# Substitutions in a nanobody against a Thermoplasmatales PadR-domain protein

The starting design is a 121-residue nanobody (VHH) that sits across helical and strand segments of its target, a transcription regulator PadR N-terminal domain-containing protein from Thermoplasmatales. All structures and binding effects described here are computed, and experiments would be needed to confirm them.

Target sequence: MLKPLILRILQGKPMHGYEIMKEISMRTDGLWRPTAGSIYPALSSLDEEGYIERKEMNQGNRIRQVYMITDSGREAMKDVDILSSDWIEGLKKLSRLW

Starting nanobody sequence: QVQLVESGGGLVQAGGSLRLSCAASGFTSDDYIAHWYRQAPGKEREWVAAIEWDTGDTHYADSVKGRFTISRDNAKNTVYLQMNSLKPEDTAVYYCNVDEYDPDEGAFTYWGQGTQVTVSA

Predicted structure:
Amino acid sequence: MLKPLILRILQGKPMHGYEIMKEISMRTDGLWRPTAGSIYPALSSLDEEGYIERKEMNQGNRIRQVYMITDSGREAMKDVDILSSDWIEGLKKLSRLW
Amino acid sequence: QVQLVESGGGLVQAGGSLRLSCAASGFTSDDYIAHWYRQAPGKEREWVAAIEWDTGDTHYADSVKGRFTISRDNAKNTVYLQMNSLKPEDTAVYYCNVDEYDPDEGAFTYWGQGTQVTVSA
């Protein structure tokens, strides 16, 4: 679940790993906040598999390390049907019952 | 500017212990994650451990669980990696890494210079 979600987020734009953590929390209305222990190993795995790559960007005097989805990553996502259902809204509803 | 300085590396026999330190300065927020990574010669950097600064939650790669402990000292802005039961496979340059989040500017990454750990058989 986590790796396909990371790739889906990165299809939208390049993002820093910590920003990806915040984005998942925001999209699930705080019901799923991935930990550093899940996000960073997943990013390392996706990078090693060639599905994402790292890029350094300058912002003022600071450097941002962002991840970008690759063509291989986009190809891997062709059969993943996250957009055909409102599964994020479904997760929010299910969690609120608890 | 944020600076990270690692120390505590060295040569140790298999089964031994070392404690690495990462002294940090210059942060503008308290919303950050500190990490240890390591890189053996000819290999990609490998994530080892993380501590979320605000909660204190710790996380470990499977290869080091039960042997390594990441911790912090808030008063000294220092992150530690206690490494026990060291194996030759743990030989690498160990890097301190911090991801800092700013709600207005986004997230930024900082790396230390690295400290060598060598575990002899």
């Amino acid at each position: 679940m986590l790796k396909p979600l990371i790739l889906r987020i990165l299809q939208g734009k390049p993002m820093h790993g910590y920003e990806i953590m915040k984005e998942i929390s925001m999209r699930t209305d705080g019901l799923w906040r991935p930990t550093a222990g899940s996000i960073y190993p997943a990013l390392s795995s996706l990078d090693e598999e060639g599905y994402i790559e790292r890029k350094e960007m300058n912002q003022g005097n600071r450097i941002r390390q962002v991840y970008m989805i690759t063509d291989s990553g986009r190809e891997a996502m062709k059969d993943v049907d996250i957009l055909s259902s409102d599964w994020i809204e479904g997760l929010k509803k299910l969690s609120r019952l608890w | 500017q944020v600076q990270l300085v690692e120390s505590g590396g060295g040569l140790v026999q298999a089964g031994g212990s070392l404690r690495l330190s990462c002294a940090a300065s210059g942060f503008t927020s308290d919303d950050y994650i500190a990490h240890w990574y390591r890189q053996a010669p000819g290999k990609e950097r490998e994530w080892v451990a993380a501590i979320e600064w605000d909660t204190g939650d710790t996380h470990y790669a499977d290869s080091v669980k039960g042997r390594f402990t990441i911790s912090r000292d808030n008063a000294k802005n220092t992150v530690y990696l206690q490494m026990n039961s060291l194996k030759p496979e743990d030989t690498a340059v160990y890097y301190c890494n911090v991801d800092e989040y700013d709600p207005d500017e986004g997230a930024f990454t900082y790396w230390g210079q690295g400290t060598q750990v060598t575990v002899s058989a």

Residues are numbered sequentially along each chain, not by an antibody scheme. In CDR1, Asp31 hydrogen-bonds to target Tyr18 and forms a salt bridge with target Lys22. CDR2 and framework Trp47 cover the target surface from Thr35 to Pro41. CDR3 reaches from target His16, Tyr18 and Tyr40 to the strand carrying Arg62 and Arg64.

## Step 1: D99E/A107G

The CDR3 pair D99E/A107G is predicted to stabilize the complex. Binder Asp99 hydrogen-bonds to target His16 and Tyr40. The longer glutamate keeps the Tyr40 bond, rests against His16 and reaches the target backbone at Gly17 and Tyr18, the start of a helix, where carboxylates are often well accommodated. Binder Gly107 gives up alanine's packing against target His16 and Glu19 but retains backbone hydrogen bonds to Glu19 and Arg64.

Elsewhere, binder His35 and Glu100 gain hydrogen bonds to target Tyr40 and His16, respectively, while binder Ile33 and Glu52 lose some contacts. This step alone cannot divide the credit, and both substitutions are carried forward.

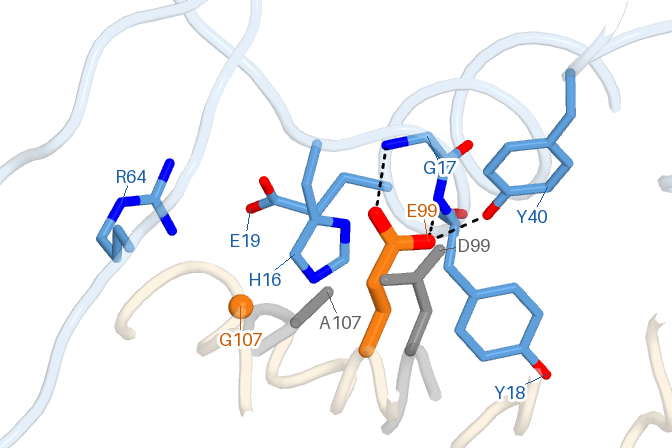
D99E/A107G, with old side chains in gray, new ones in orange, and target residues including His16, Tyr18, Glu19, Tyr40 and Arg64 in blue. These views use one predicted model apiece and draw its polar contacts as dashes; a bond that most other predictions lack is treated as absent in the text.

## Step 2: E100D/G107E

With E100D/G107E, predicted binding is much weaker. In the best design so far, both CDR3 positions bond through their backbones, Glu100 to target His16 and Gly107 to target Glu19 and Arg64. The variant cannot be placed reliably, so crowding and charge repulsion beside Glu19 are only a possible explanation.

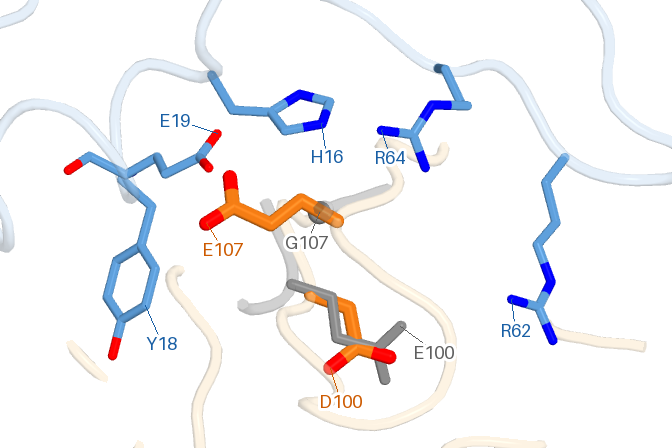
E100D/G107E with target His16, Tyr18, Glu19, Arg62 and Arg64.

## Step 3: D31Q/E99M

The calculation strongly disfavors D31Q/E99M. The pair removes the CDR1 carboxylate that meets target Lys22 and the CDR3 carboxylate that bonds to target Gly17, Tyr18 and Tyr40. Methionine cannot reproduce those hydrogen bonds, but no dependable structure emerges, and neither substitution can be blamed alone.

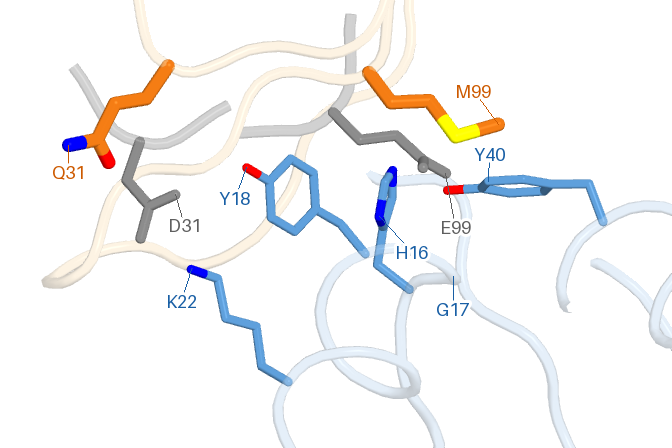
D31Q/E99M near target His16, Gly17, Tyr18, Lys22 and Tyr40.

## Step 4: Y101K/F108M

Y101K/F108M is expected to hurt considerably. It replaces two CDR3 rings: Tyr101 lies against target Tyr18, Glu19 and Lys22, and Phe108 against target Gln59, Arg62 and Arg64. Flexible side chains may cover these surfaces less well, although the variant's position is too uncertain to show its new contacts.

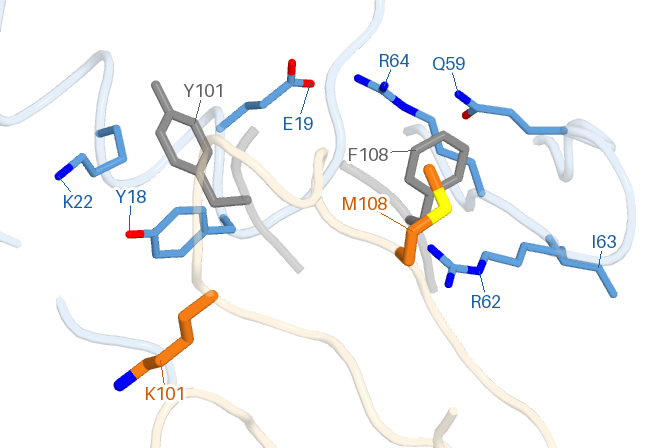
Y101K/F108M with target Tyr18, Lys22, Gln59, Arg62 and Arg64.

## Step 5: E99A

E99A is predicted to destabilize the complex. Alanine at this CDR3 position touches target Tyr18 but cannot make glutamate's hydrogen bonds to Tyr40 or the helix backbone. The bonds that binder His35 and Glu100 gained in step 1 also disappear, while the earlier contacts of binder Ile33 and Glu52 return. Glu99 therefore seems to influence how the whole nanobody sits, and it stays.

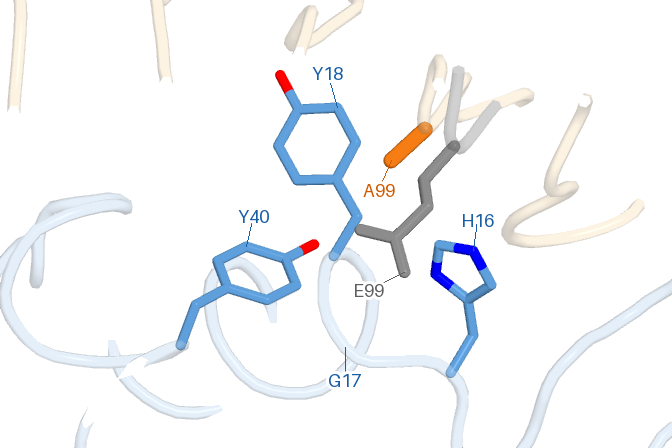
E99A beside target His16, Gly17, Tyr18 and Tyr40.

## Step 6: F108D

Predicted binding is stronger with F108D. The CDR3 phenylalanine spreads across target Gln59, Arg62 and Arg64, whereas aspartate contacts Arg62 and forms a salt bridge with it. A small polar side chain plausibly suits this arginine-rich surface better than a hydrophobic ring. The gain comes although binder Glu99 loses its bond to target Gly17, and Asp108 joins the best design so far.

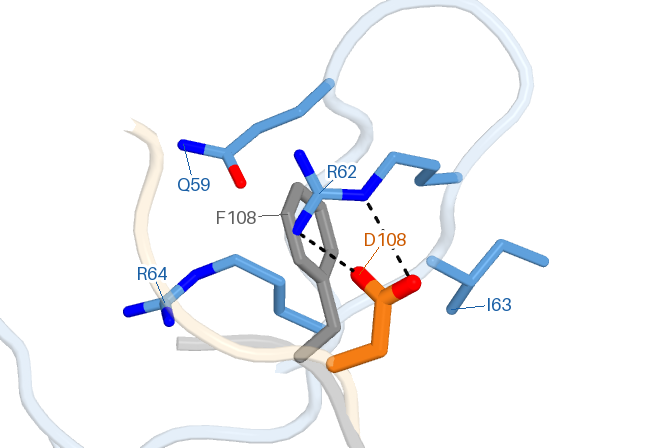
F108D with target Gln59, Arg62, Ile63 and Arg64.

## Step 7: T109V

T109V leaves predicted binding about the same. In CDR3, threonine contacts target Gln65 and hydrogen-bonds to its backbone. The similarly shaped valine loses that bond but touches both Gln65 and target His16, so the hydroxyl appears replaceable. Thr109 is retained.

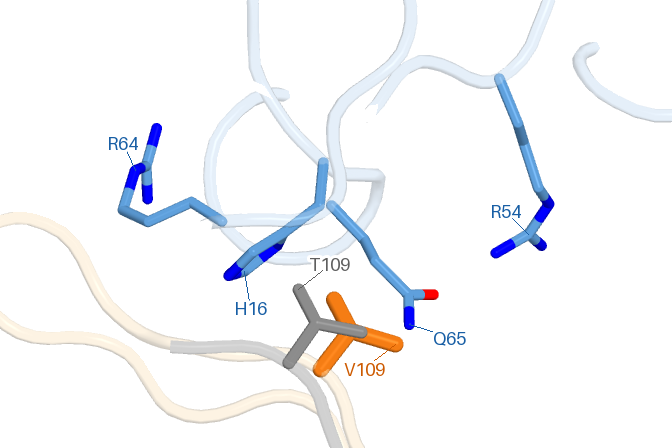
T109V among target His16, Arg54, Arg64 and Gln65.

## Step 8: E99Q

The predicted effect of E99Q is negative. Glutamine makes the same contacts as glutamate, lying against target His16 and Tyr40 and bonding to Tyr40 and the Tyr18 backbone. The contacts thus do not explain the loss. One inference is that the negative charge itself matters at the start of the target helix.

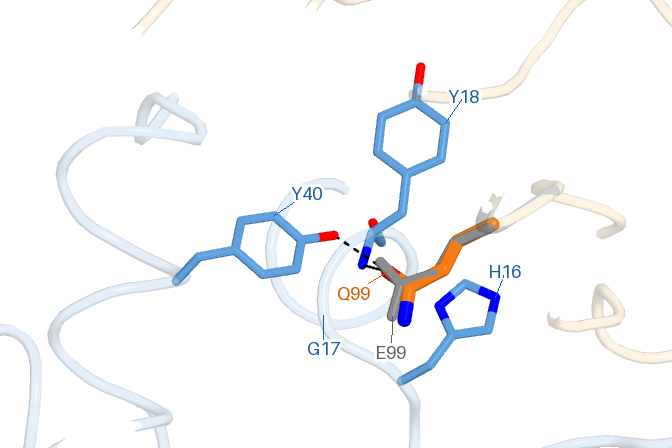
E99Q next to target His16, Gly17, Tyr18 and Tyr40.

## Step 9: G107D

G107D is disfavored by the calculation. Aspartate adds packing against target His16 and Glu19, and the binder backbone still bonds to target Arg64. However, the backbone bond to Glu19 is lost, and the new carboxylate lies close to that residue's negative charge. These costs probably outweigh the hydrogen bonds gained by binder Glu99 and Glu105.

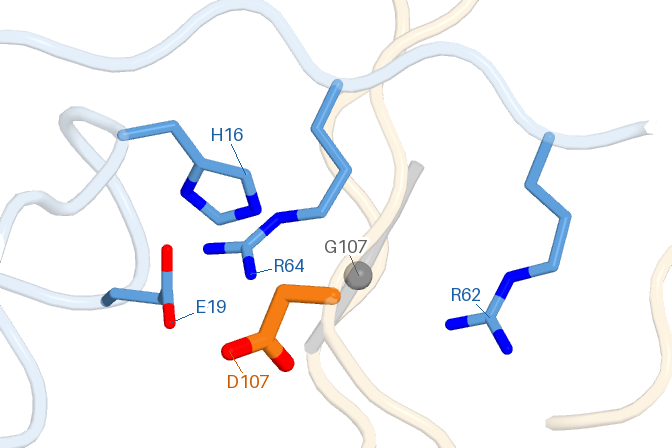
G107D with target His16, Glu19, Arg62 and Arg64.

## Step 10: D31H

The predicted effect of D31H is roughly neutral. Histidine only grazes target Tyr18, giving up aspartate's hydrogen bond to that residue and its salt bridge with target Lys22. These CDR1 contacts apparently contribute less than the structure suggests. With nothing gained, Asp31 remains.

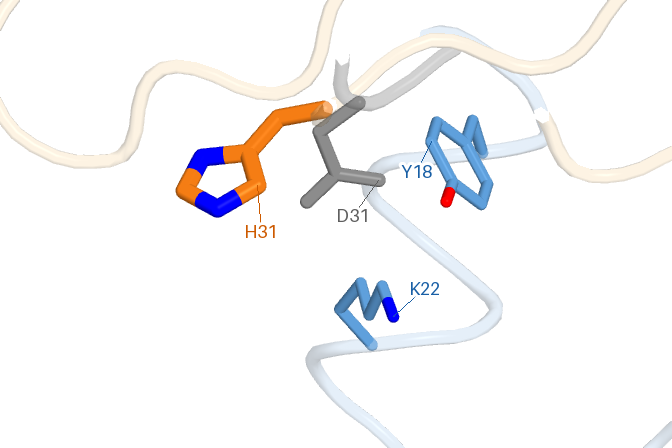
D31H beside target Tyr18 and Lys22.

## Step 11: E99Y/G106A

E99Y/G106A is predicted to destabilize the complex severely. It puts a bulky ring where binder Glu99 bonds to target Tyr18 and Tyr40, and adds a methyl group to binder Gly106, whose backbone bonds to target Arg62. Either could disturb CDR3, but the calculation finds no trustworthy arrangement to inspect.

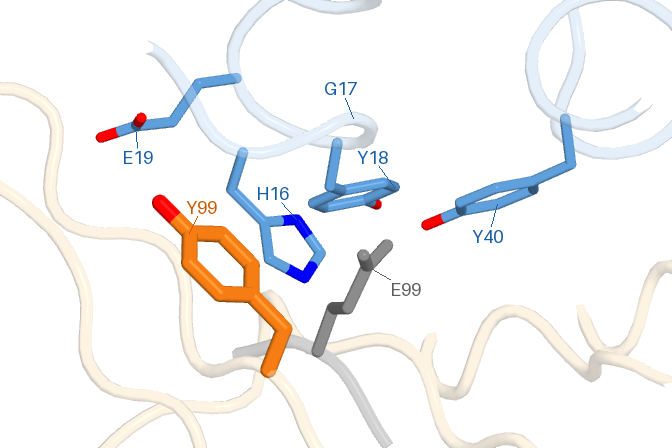
E99Y with target His16, Gly17, Tyr18, Glu19 and Tyr40.

## Step 12: Y101V/T109P

Y101V/T109P has a large negative predicted effect. Valine is much shorter than the binder tyrosine that spans target Tyr18, Glu19 and Lys22. Proline removes both the hydroxyl and the backbone NH of binder Thr109, which lies beside target Gln65. Lost packing and a distorted CDR3 are both plausible, but the variant has no reliable bound structure.

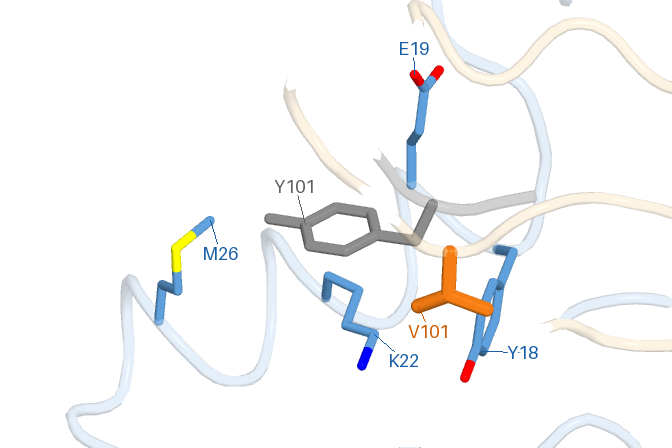
Y101V, overlaid on the earlier design's pose, with target Tyr18, Glu19, Lys22 and Met26.

## Step 13: G107A

Restoring the original alanine through G107A makes predicted binding much weaker. The methyl group presses against target His16 and Glu19, and the binder backbone keeps its bond to target Arg64 but loses the one to Glu19. Glycine probably lets CDR3 lie closer to the target. Because alanine did make that bond in the starting design, the penalty may depend on the neighboring substitutions adopted since.

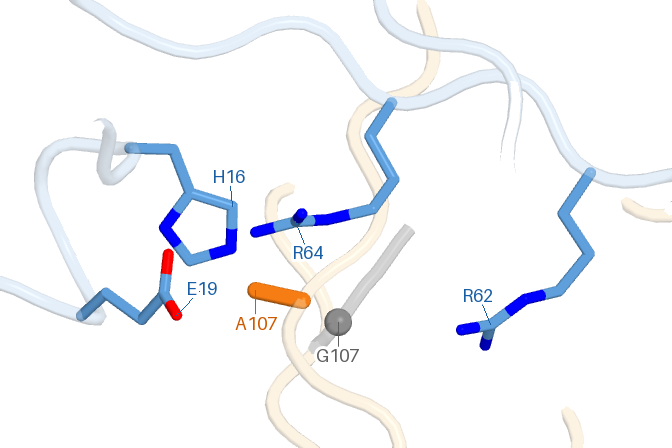
G107A near target His16, Glu19, Arg62 and Arg64.

## Step 14: D108N

D108N is expected neither to help nor to hurt appreciably. Asparagine stays against target Arg62, exchanging the salt bridge for a hydrogen bond to the backbone of target Ile63. This suggests that the gain in step 6 reflects a small polar side chain and does not require a charge. Asp108 is kept.

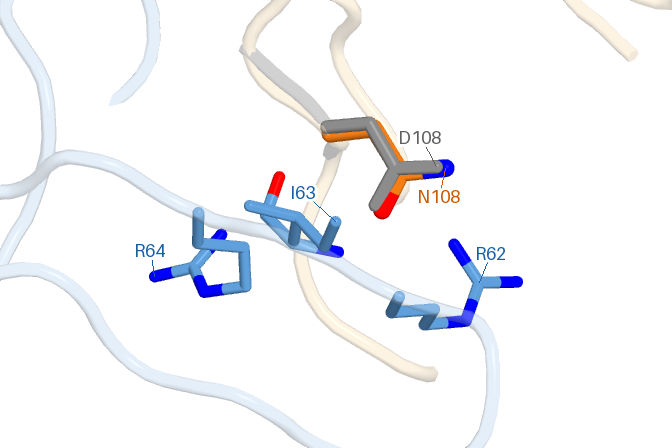
D108N alongside target Arg62, Ile63 and Arg64.

## Step 15: Y32L/Y101R

Predicted binding is essentially unchanged by Y32L/Y101R. At CDR1 position 32, leucine, like tyrosine, only brushes target Tyr18. In CDR3, Arg101 preserves packing against target Tyr18 and Lys22, though not Glu19, perhaps because its long chain and flat tip can stand in for a ring. The salt bridge to Lys22 passes from binder Asp31 to binder Glu52. The pair is not adopted.

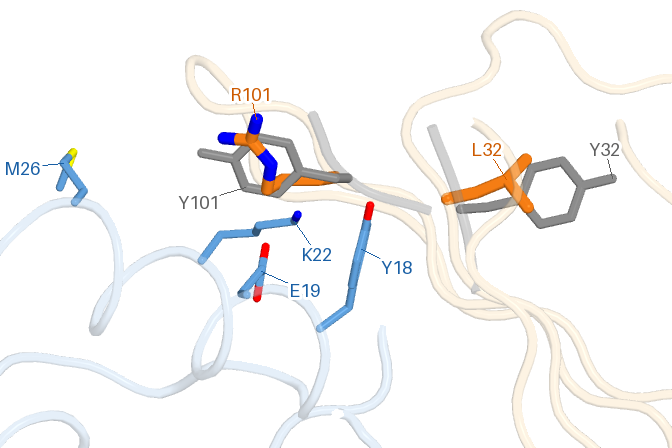
Y32L/Y101R with target Tyr18, Glu19, Lys22 and Met26.

## Step 16: G107Q

G107Q is expected to hurt. Glutamine lies against target His16 and Glu19 and adds a side-chain hydrogen bond to target Arg64. As with aspartate and alanine, however, the binder's backbone bond to Glu19 disappears. The added contacts apparently do not repay the cost of accommodating a side chain here.

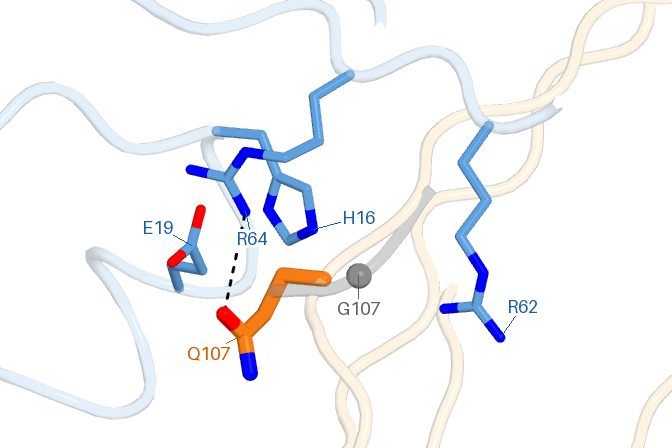
G107Q among target His16, Glu19, Arg62 and Arg64.

## Step 17: S29F/Y32D

The calculation favors the CDR1 pair S29F/Y32D. Position 29 makes no lasting target contact as either serine or phenylalanine, and position 32 remains at the fringe of target Tyr18. The only new contact is between binder Glu52 and Tyr18. An indirect change in loop shape or electrostatics is possible, but the contacts do not establish a cause or single out either substitution. Both enter the best design so far.

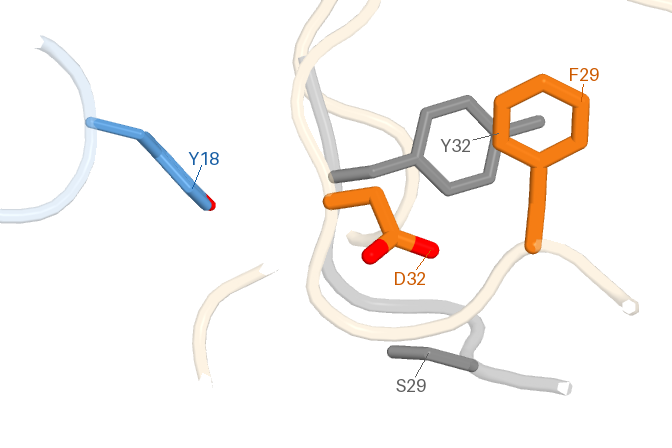
S29F/Y32D with target Tyr18.

## Step 18: G107T

G107T is heavily disfavored by the calculation. Threonine branches immediately beside the binder backbone, where glycine bonds to target Glu19 and Arg64. The variant cannot be positioned with confidence, but crowding would be consistent with the other substitutions at this site.

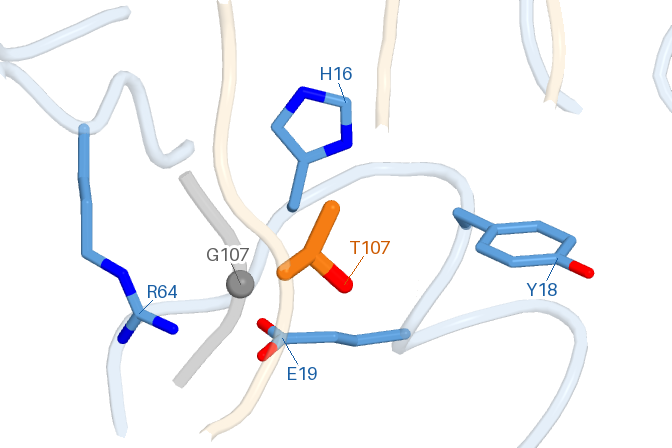
G107T beside target His16, Tyr18, Glu19 and Arg64.

## Step 19: W53L/T55N

W53L/T55N has little predicted effect. Neither CDR2 position holds a persistent contact with the target before or after substitution, which probably explains the tolerance. The pair is not carried forward.

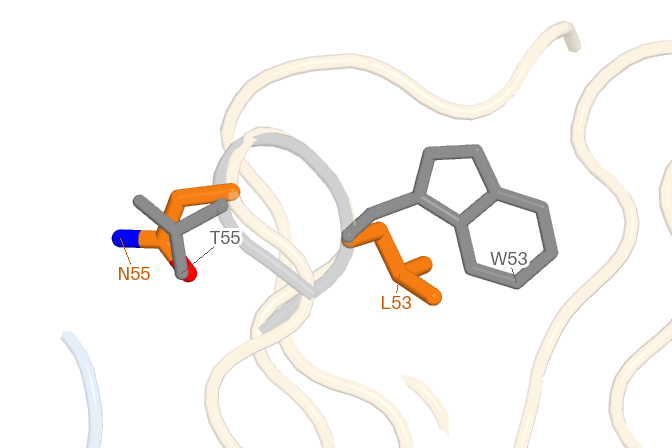
W53L/T55N, with no target residue close enough to be drawn.

## The design carrying S29F/Y32D/D99E/A107G/F108D

The best design overall combines the substitutions from steps 1, 6 and 17. Its predicted binding is much stronger than that of the starting design, and its interface is modelled with moderate confidence.

Final nanobody sequence: QVQLVESGGGLVQAGGSLRLSCAASGFTFDDDIAHWYRQAPGKEREWVAAIEWDTGDTHYADSVKGRFTISRDNAKNTVYLQMNSLKPEDTAVYYCNVEEYDPDEGGDTYWGQGTQVTVSA

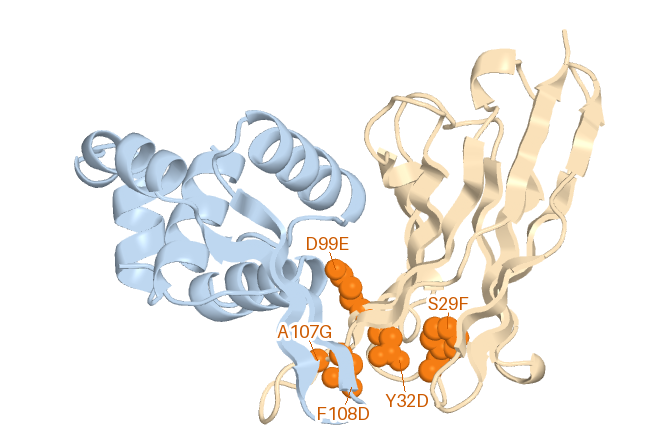
The whole final complex, with the target in pale blue, the binder in pale orange and the side chains that differ from the start as orange spheres.

## What the predictions favor against this target

The clearest preferences lie in CDR3. Binder position 99 favors glutamate, which offers both reach and charge toward target Tyr40 and the Tyr18 backbone. Position 107 favors glycine, whose backbone bonds to target Glu19 and Arg64. Position 108 favors a small polar residue, aspartate or asparagine, over phenylalanine beside target Arg62.

Around this core, binder Tyr101 covers target Tyr18 and Lys22, with arginine tolerated in one paired substitution, and position 109 accepts threonine or valine against target Gln65. Binder His35, Trp47 and His59 cover the target from Thr35 to Pro41, although their preferences are untested. In CDR1, Phe29 and Asp32 are favored together despite little direct contact, while binder positions 31, 53 and 55 tolerate some change.

The predictions argue against shortening or neutralizing binder Glu99 and against every side chain tried at position 107, even those that add contacts. Lysine or valine at 101 and proline at 109 also warrant caution, though each is seen only alongside another substitution.